A lone aspartate stands out among the arginines, lysines and methionines of the binding site on the target, a YlxR domain-containing protein from Bacillota. The binder is a nanobody of 116 residues, numbered sequentially rather than by an antibody scheme. Nothing here has been assayed: all structures and effects on binding are a model's predictions.

Target sequence: MKRKKIPMRMCIGCREMKPKNELIRIVKTPDNNVEIDPTGKKSGRGAYVCKNDKCIEASMKENQLSKALDINVTKEIVSKIKEELSNL

Starting nanobody: QLQLVESGGGLVQAGGSLRLSCTASGSTYDMGWFRQGPGKEREFVAYISGSGRYTYYADSVKGRFTISRDNAKNTLYLQMNSLKSEDTAVYYCAAEGSRDDPEFVWGKGTRVTVSS

In silico complex, binder last:
Amino acid sequence: MKRKKIPMRMCIGCREMKPKNELIRIVKTPDNNVEIDPTGKKSGRGAYVCKNDKCIEASMKENQLSKALDINVTKEIVSKIKEELSNL
Amino acid sequence: QLQLVESGGGLVQAGGSLRLSCTASGSTYDMGWFRQGPGKEREFVAYISGSGRYTYYADSVKGRFTISRDNAKNTLYLQMNSLKSEDTAVYYCAAEGSRDDPEFVWGKGTRVTVSS
């Protein structure tokens, strides 16, 4: 009998597969807003990042969010998301 | 239920090339290749976005491997050039099958052996 597995997602910072509950979801909603999704329940395209400063910093470099969410995420929005992630 | 089938693995001499393919039974979003060498944990190799617009590579394969996809055929590729013995591994295709809560689905793997 197999035990239930926690869903795995890739961290965009380190590119390692992690259990979803160890990651923070950033979502592009259907109306093209980019926001943190603490519950994982918001509709839209998600990107995941580990809950540590190293991965948060890496995920905010070089248009990583824009690439992961397939939308132009401005530097202002990246800065807002980074600040919000640091206050979690 | 989304299923992934890898192919193209085999025995190749160092310096040689192989092309891996992965066919999905349905629609996919982001896809990637991972590998597990003897006695090692599974590690990231390459990633491609659902549109194919963005790619990322592990440092150990940059410049030698190319990931690509053909969305009309639901197929992911990994072109592996300049193969080294340390590239010996079982290579796994992975794909997101759902937009809102994408769990990666995994293939069964295809074995690549690089001989010196």

That aspartate, D70, initially pairs with the binder's R53. Aromatic binder residues cover the target's M10, M17 and K67, while acidic ones meet its R9, K20 and R45.

## Position 30

The first mutant changes D to N at position 30 of the binder, where the aspartate forms a salt bridge with target R45. It is predicted to bind far better and becomes the parent sequence, the base for further substitutions. N30 hydrogen-bonds to the backbone of target A68, and binder S49 and G50 gain hydrogen bonds to D70. An amide can donate a hydrogen bond where a carboxylate cannot, and losing the charge may also ease the approach to D70.

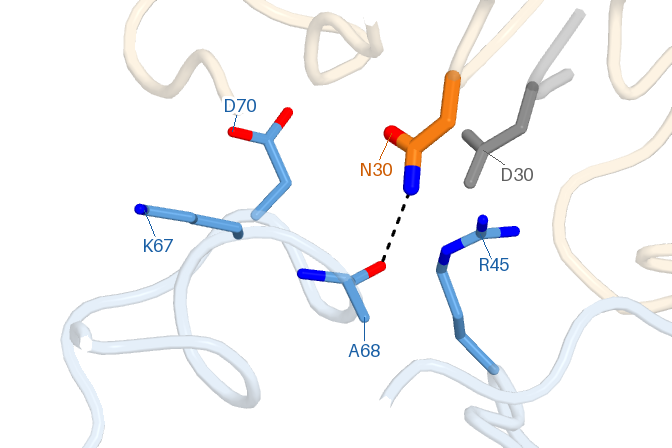
D to N at position 30, with the old side chain gray, the new one orange, and target R45, K67, A68 and D70 blue. The close-ups each come from a single predicted structure, whose polar contacts are dashed; some don't hold up in repeat predictions, and the text doesn't count them.

## Position 99

Next comes R to E at position 99, whose backbone hydrogen-bonds to target R45. Predicted affinity is essentially unchanged, and the parent sequence stays. E99 keeps the same bond, which plausibly explains why even a charge reversal matters so little.

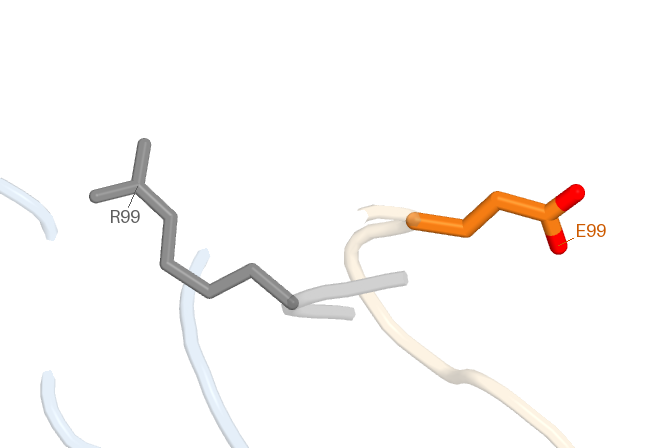
R to E at position 99, with the old binder overlaid on the new pose and no target residue near enough to draw.

## Positions 54 and 55

This mutant combines Y to F at position 54 with T to S at position 55. Y54 lies against target S66, K67, D70 and I71 and hydrogen-bonds to the backbone of N72, while T55 only grazes K67. The mutant ranks far lower and is dropped. F54 keeps the packing but lacks the hydrogen bond, and S55 remains marginal. The missing tyrosine hydroxyl is the likelier cause, although neither substitution is tested alone.

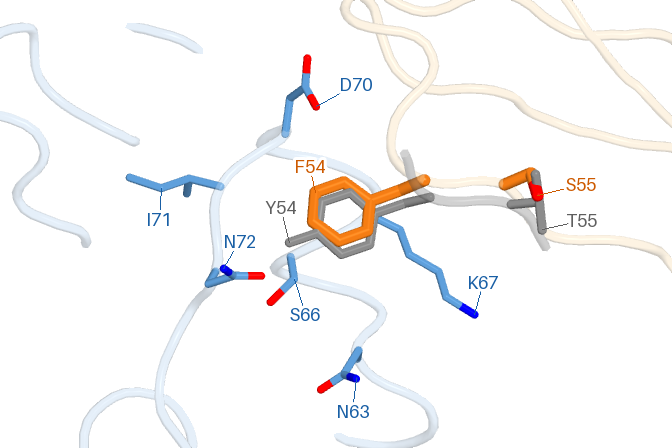
Y to F at position 54 and T to S at position 55, near target S66, K67, D70, I71 and N72.

## Positions 47 and 56

Y to D at position 47 accompanies Y to Q at position 56. Y47 rests on target M10, and Y56 on R15, Q64 and K67. The modelled interface holds about level, so both tyrosines stay. D47 forms salt bridges with R15 and K67, while Q56 touches only K67. The new charge pairing may offset lost aromatic packing.

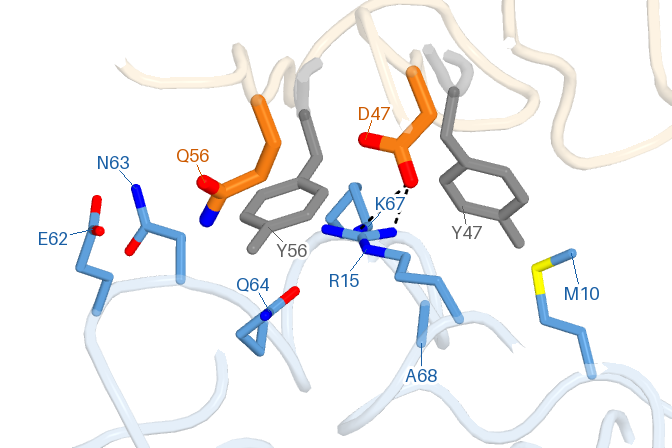
Y to D at position 47 and Y to Q at position 56, near target M10, R15, Q64 and K67.

## Positions 99 and 100

The substitutions are R to Q at position 99, whose backbone bonds to target R45, and D to V at position 100, which lies against target G44. This mutant ranks about the same and is not kept. Q99 has no stable contact, and V100 scarcely reaches G44, suggesting that neither original side chain contributes much.

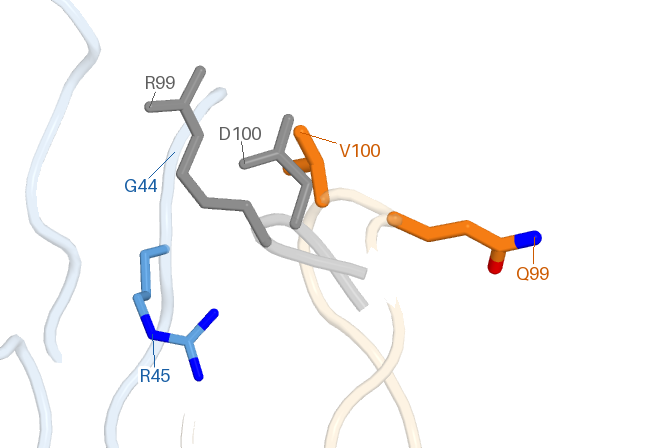
R to Q at position 99 and D to V at position 100, with target G44 and R45.

## Positions 47 and 54

Here Y to F at position 47 joins Y to D at position 54. Y47 contacts target M10, and Y54 the stretch around D70. Predicted affinity decreases sharply, and the parent sequence stands. The model cannot place this mutant reliably, so its contacts cannot be read. Trading a ring for a negative charge near D70 is a plausible cause, but F47 may contribute.

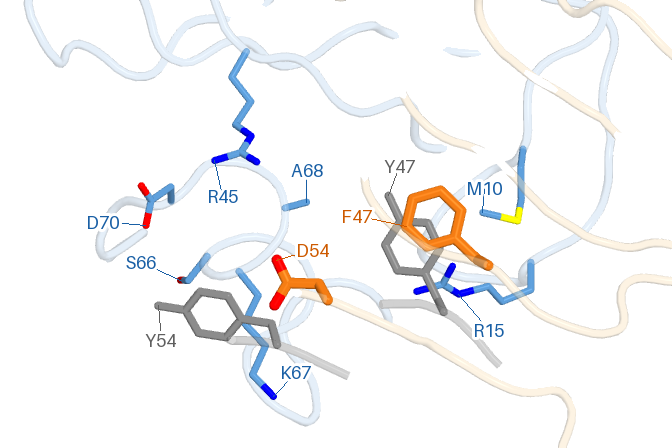
Y to F at position 47 and Y to D at position 54, with target M10, R15, K67 and D70.

## Positions 49 and 56

S to N at position 49 is paired with Y to F at position 56. S49 hydrogen-bonds to target D70, and Y56 covers R15, Q64 and K67. The modelled interface deteriorates greatly, and both substitutions are discarded. F56 preserves the packing, but N49 hardly meets D70. Binder G50 and S51 lose their backbone bonds to D70, and N30 its bond to target A68. The larger residue at 49 probably disturbs this network, though its effect is not isolated.

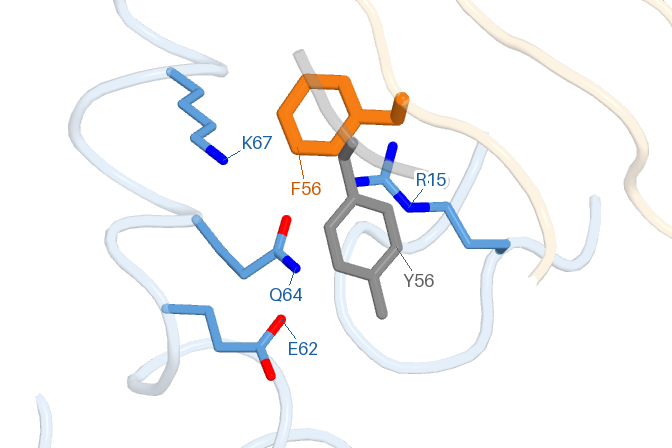
Y to F at position 56, beside target R15, E62, Q64 and K67.

## Positions 50 and 51

The mutant carries G to A at position 50 and S to T at position 51. Both original residues hydrogen-bond to target D70 through their backbones, and S51 also through its hydroxyl. It is predicted to bind worse and is set aside. T51 retains the serine's bonds, whereas A50 loses the glycine's, which suggests little tolerance for a side chain at 50.

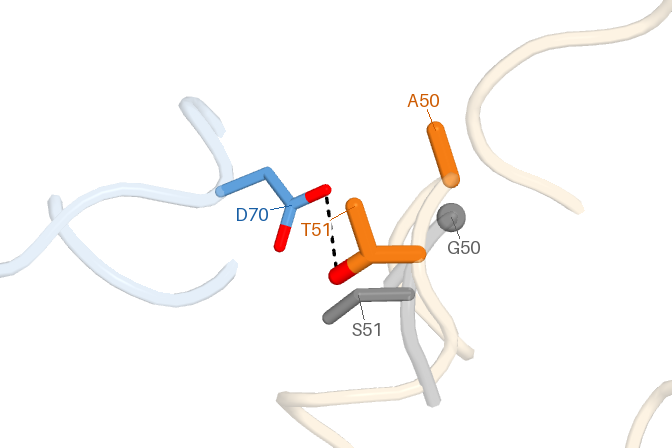
G to A at position 50 and S to T at position 51, with target D70.

## Position 30 revisited

N to Q at position 30 lengthens the side chain that bonds to the backbone of target A68. The result ranks far lower, so N30 remains. Q30 makes the same bond, and the contacts do not explain the loss. The extra methylene may cost more to hold in place.

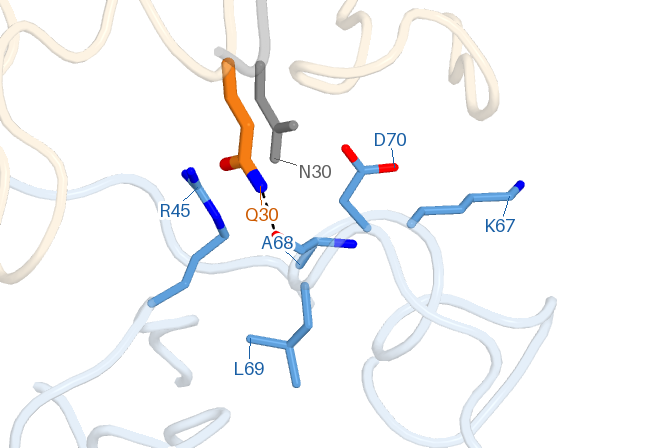
N to Q at position 30, among target R45, K67, A68, L69 and D70.

## Positions 50 and 103

G to D at position 50 comes with E to A at position 103. The G50 backbone bonds to target D70, and E103 forms a salt bridge with target R9. A large decrease in predicted affinity rules this mutant out. D50 puts a negative charge beside D70, binder Y54 loses contact with I71, and A103 touches R9 without the salt bridge. Repulsion and lost charge pairing could both contribute.

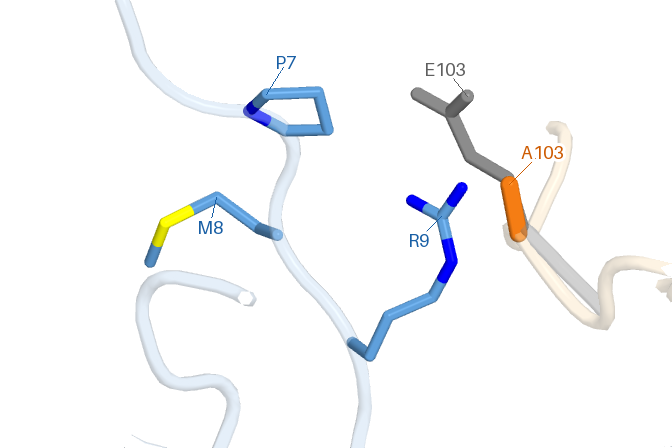
E to A at position 103, with target P7, M8 and R9.

## Positions 99 and 104

R to E at position 99 returns alongside F to L at position 104. The R99 backbone bonds to target R45, and F104 sits against target M10 and M17. Predicted affinity increases, and the mutant becomes the parent sequence. E99 keeps the backbone bond, while L104 contacts only M17. Since E99 alone makes little difference, the gain probably comes from L104, by itself or together with E99. Leucine may fit the methionine surface more comfortably, though no added contact shows this.

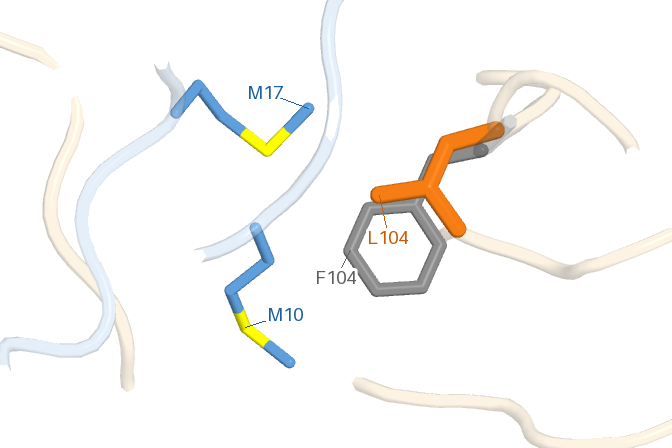
F to L at position 104, with target M10 and M17.

## Position 97

G to T at position 97 alters another residue whose backbone bonds to target R45. The mutant is predicted to bind far worse, and glycine is retained. T97 finds no lasting contact, binder E99 loses its bond to R45, and binder Y29 its bond to K28. A branched side chain may prevent a loop conformation that glycine allows.

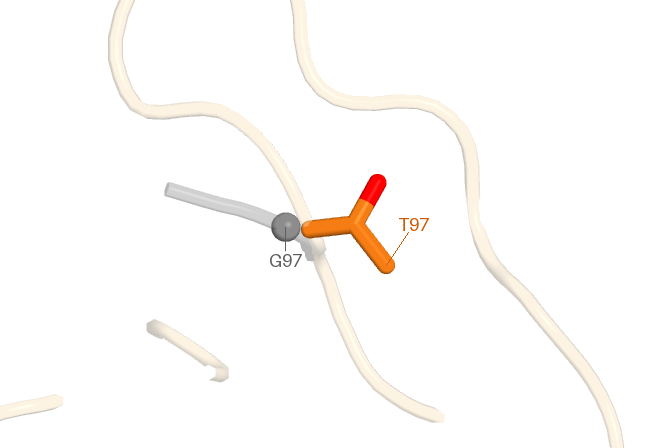
G to T at position 97, with no target residue close enough to show.

## Positions 47 and 56 revisited

Y to W at position 47 and Y to H at position 56 replace the rings lying on target M10 and on R15, Q64 and K67, respectively. The modelled interface improves, and both enter the parent sequence. W47 stays on M10, and binder F34 gains contact with M10 and M17. H56 lies against R15 and K67 and hydrogen-bonds to Q64 and K67. Fuller methionine packing and a ring with polar nitrogens may both help, but their shares cannot be separated.

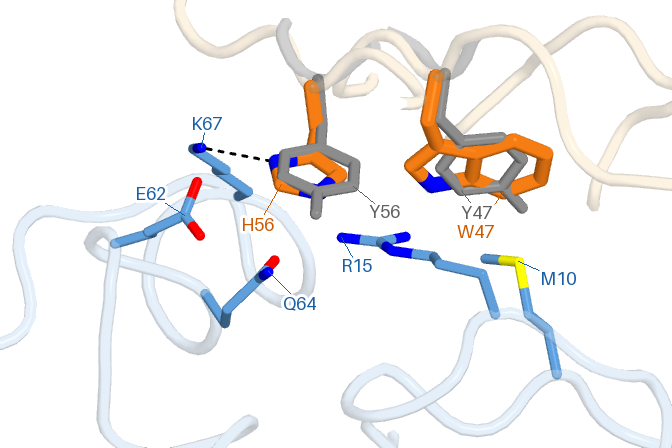
Y to W at position 47 and Y to H at position 56, near target M10, R15, Q64 and K67.

## Position 102

P to I at position 102 replaces a proline whose backbone bonds to target R9. The ranking hardly moves, and proline stays. I102 only brushes R9, so the bond appears dispensable, perhaps because the neighbouring binder residue D101 also engages that arginine.

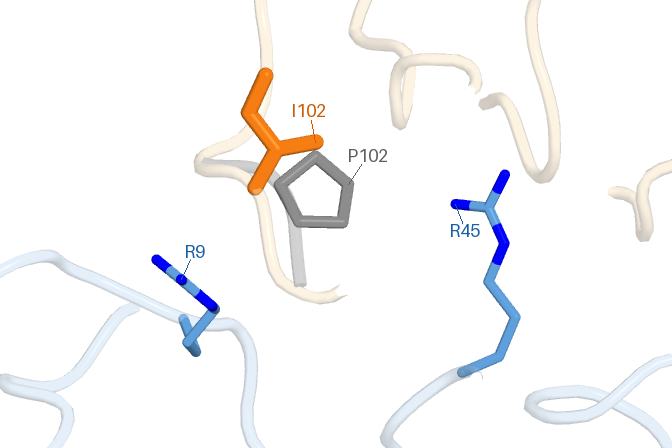
P to I at position 102, with target R9 and R45.

## Another pairing at 47 and 56

W to K at position 47 is combined with H to T at position 56. W47 touches target M10, and H56 engages R15, Q64 and K67. This mutant ranks far lower and is abandoned. K47 still reaches M10, but T56 makes only glancing contacts. Binder F34 leaves M17, and binder K62 loses its salt bridge with target E62. Threonine is probably too short, and lysine may be unwelcome near the positive R15 and K67.

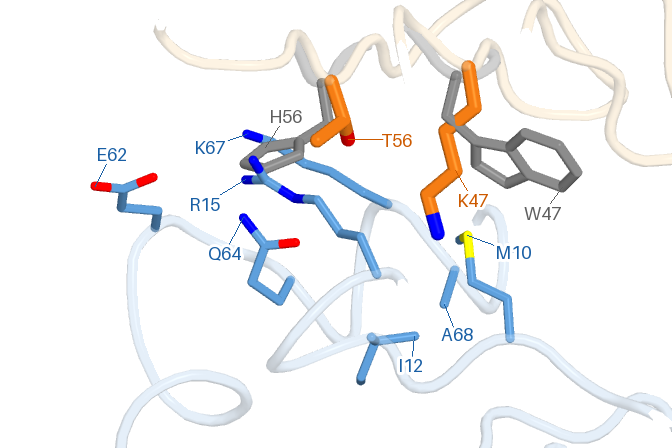
W to K at position 47 and H to T at position 56, near target M10, R15, E62, Q64 and K67.

## Positions 29 and 47

Y to G at position 29 is made with W to Y at position 47. Y29 lies against target R45 and D70 and hydrogen-bonds to K28 and the L69 backbone, while W47 contacts M10. Predicted affinity decreases, leaving the parent sequence unchanged. G29 retains only a faint contact with R45, and binder G97 loses its bond to that arginine. Y47 still meets M10, but binder F34 loses both methionines. Either loss of packing could account for the decline.

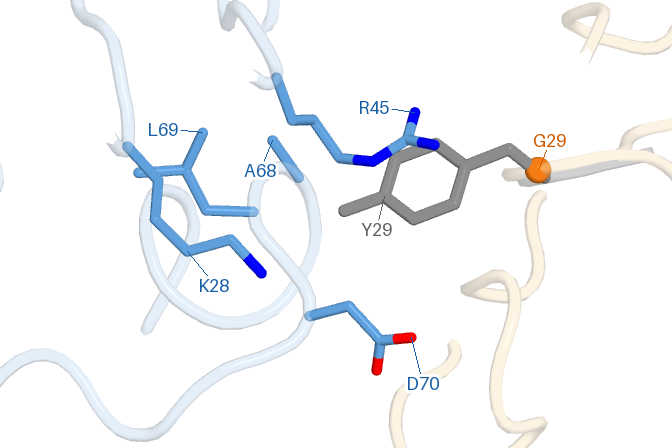
Y to G at position 29, with target K28, R45, A68, L69 and D70.

## The resulting design

The best design carries N30, W47, H56, E99 and L104. It is predicted to bind far better than the starting nanobody, and its interface is modelled with confidence.

Final nanobody: QLQLVESGGGLVQAGGSLRLSCTASGSTYNMGWFRQGPGKEREFVAWISGSGRYTHYADSVKGRFTISRDNAKNTLYLQMNSLKSEDTAVYYCAAEGSEDDPELVWGKGTRVTVSS

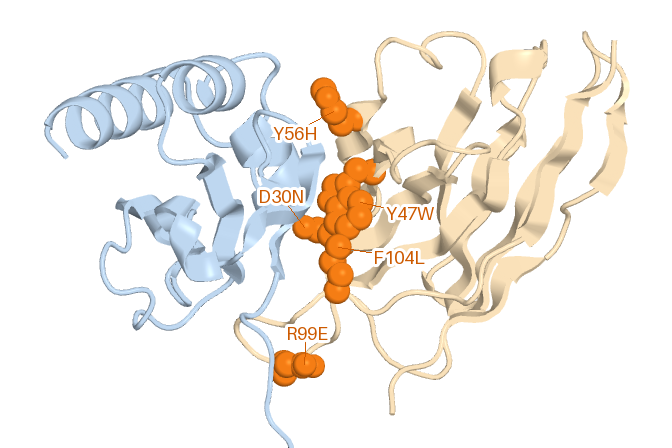
The final complex, with the target pale blue, the binder pale orange and the side chains that differ from the start as orange spheres.

Around target D70, the predictions favor compact, uncharged hydrogen-bond donors: binder S49, G50 and S51, with N30 reaching the backbone of A68. Asparagine at 30 is the clearest preference, ranking far above both aspartate and glutamine. Tyrosines at 29 and 54 flank this network and supply both packing and hydrogen bonds.

Over target M10 and M17, the favored binder surface is hydrophobic, built from F34, F44, W47, L104 and W106, with the polar ring of H56 beside it at target Q64 and K67. The binder's acidic D101 pairs with target R9 and K20, although it is never varied, and glycine at 97 offers its backbone to R45. Positions 99, 100 and 102 tolerate the substitutions tried.

The predictions argue against lengthening residue 30 or placing a branched side chain at 97. With less certainty, because the substitutions come in pairs, they also disfavor enlarging 49 or 50, placing negative charge near target D70, removing the tyrosine at 29 or 54, and combining a positive residue at 47 with a short one at 56.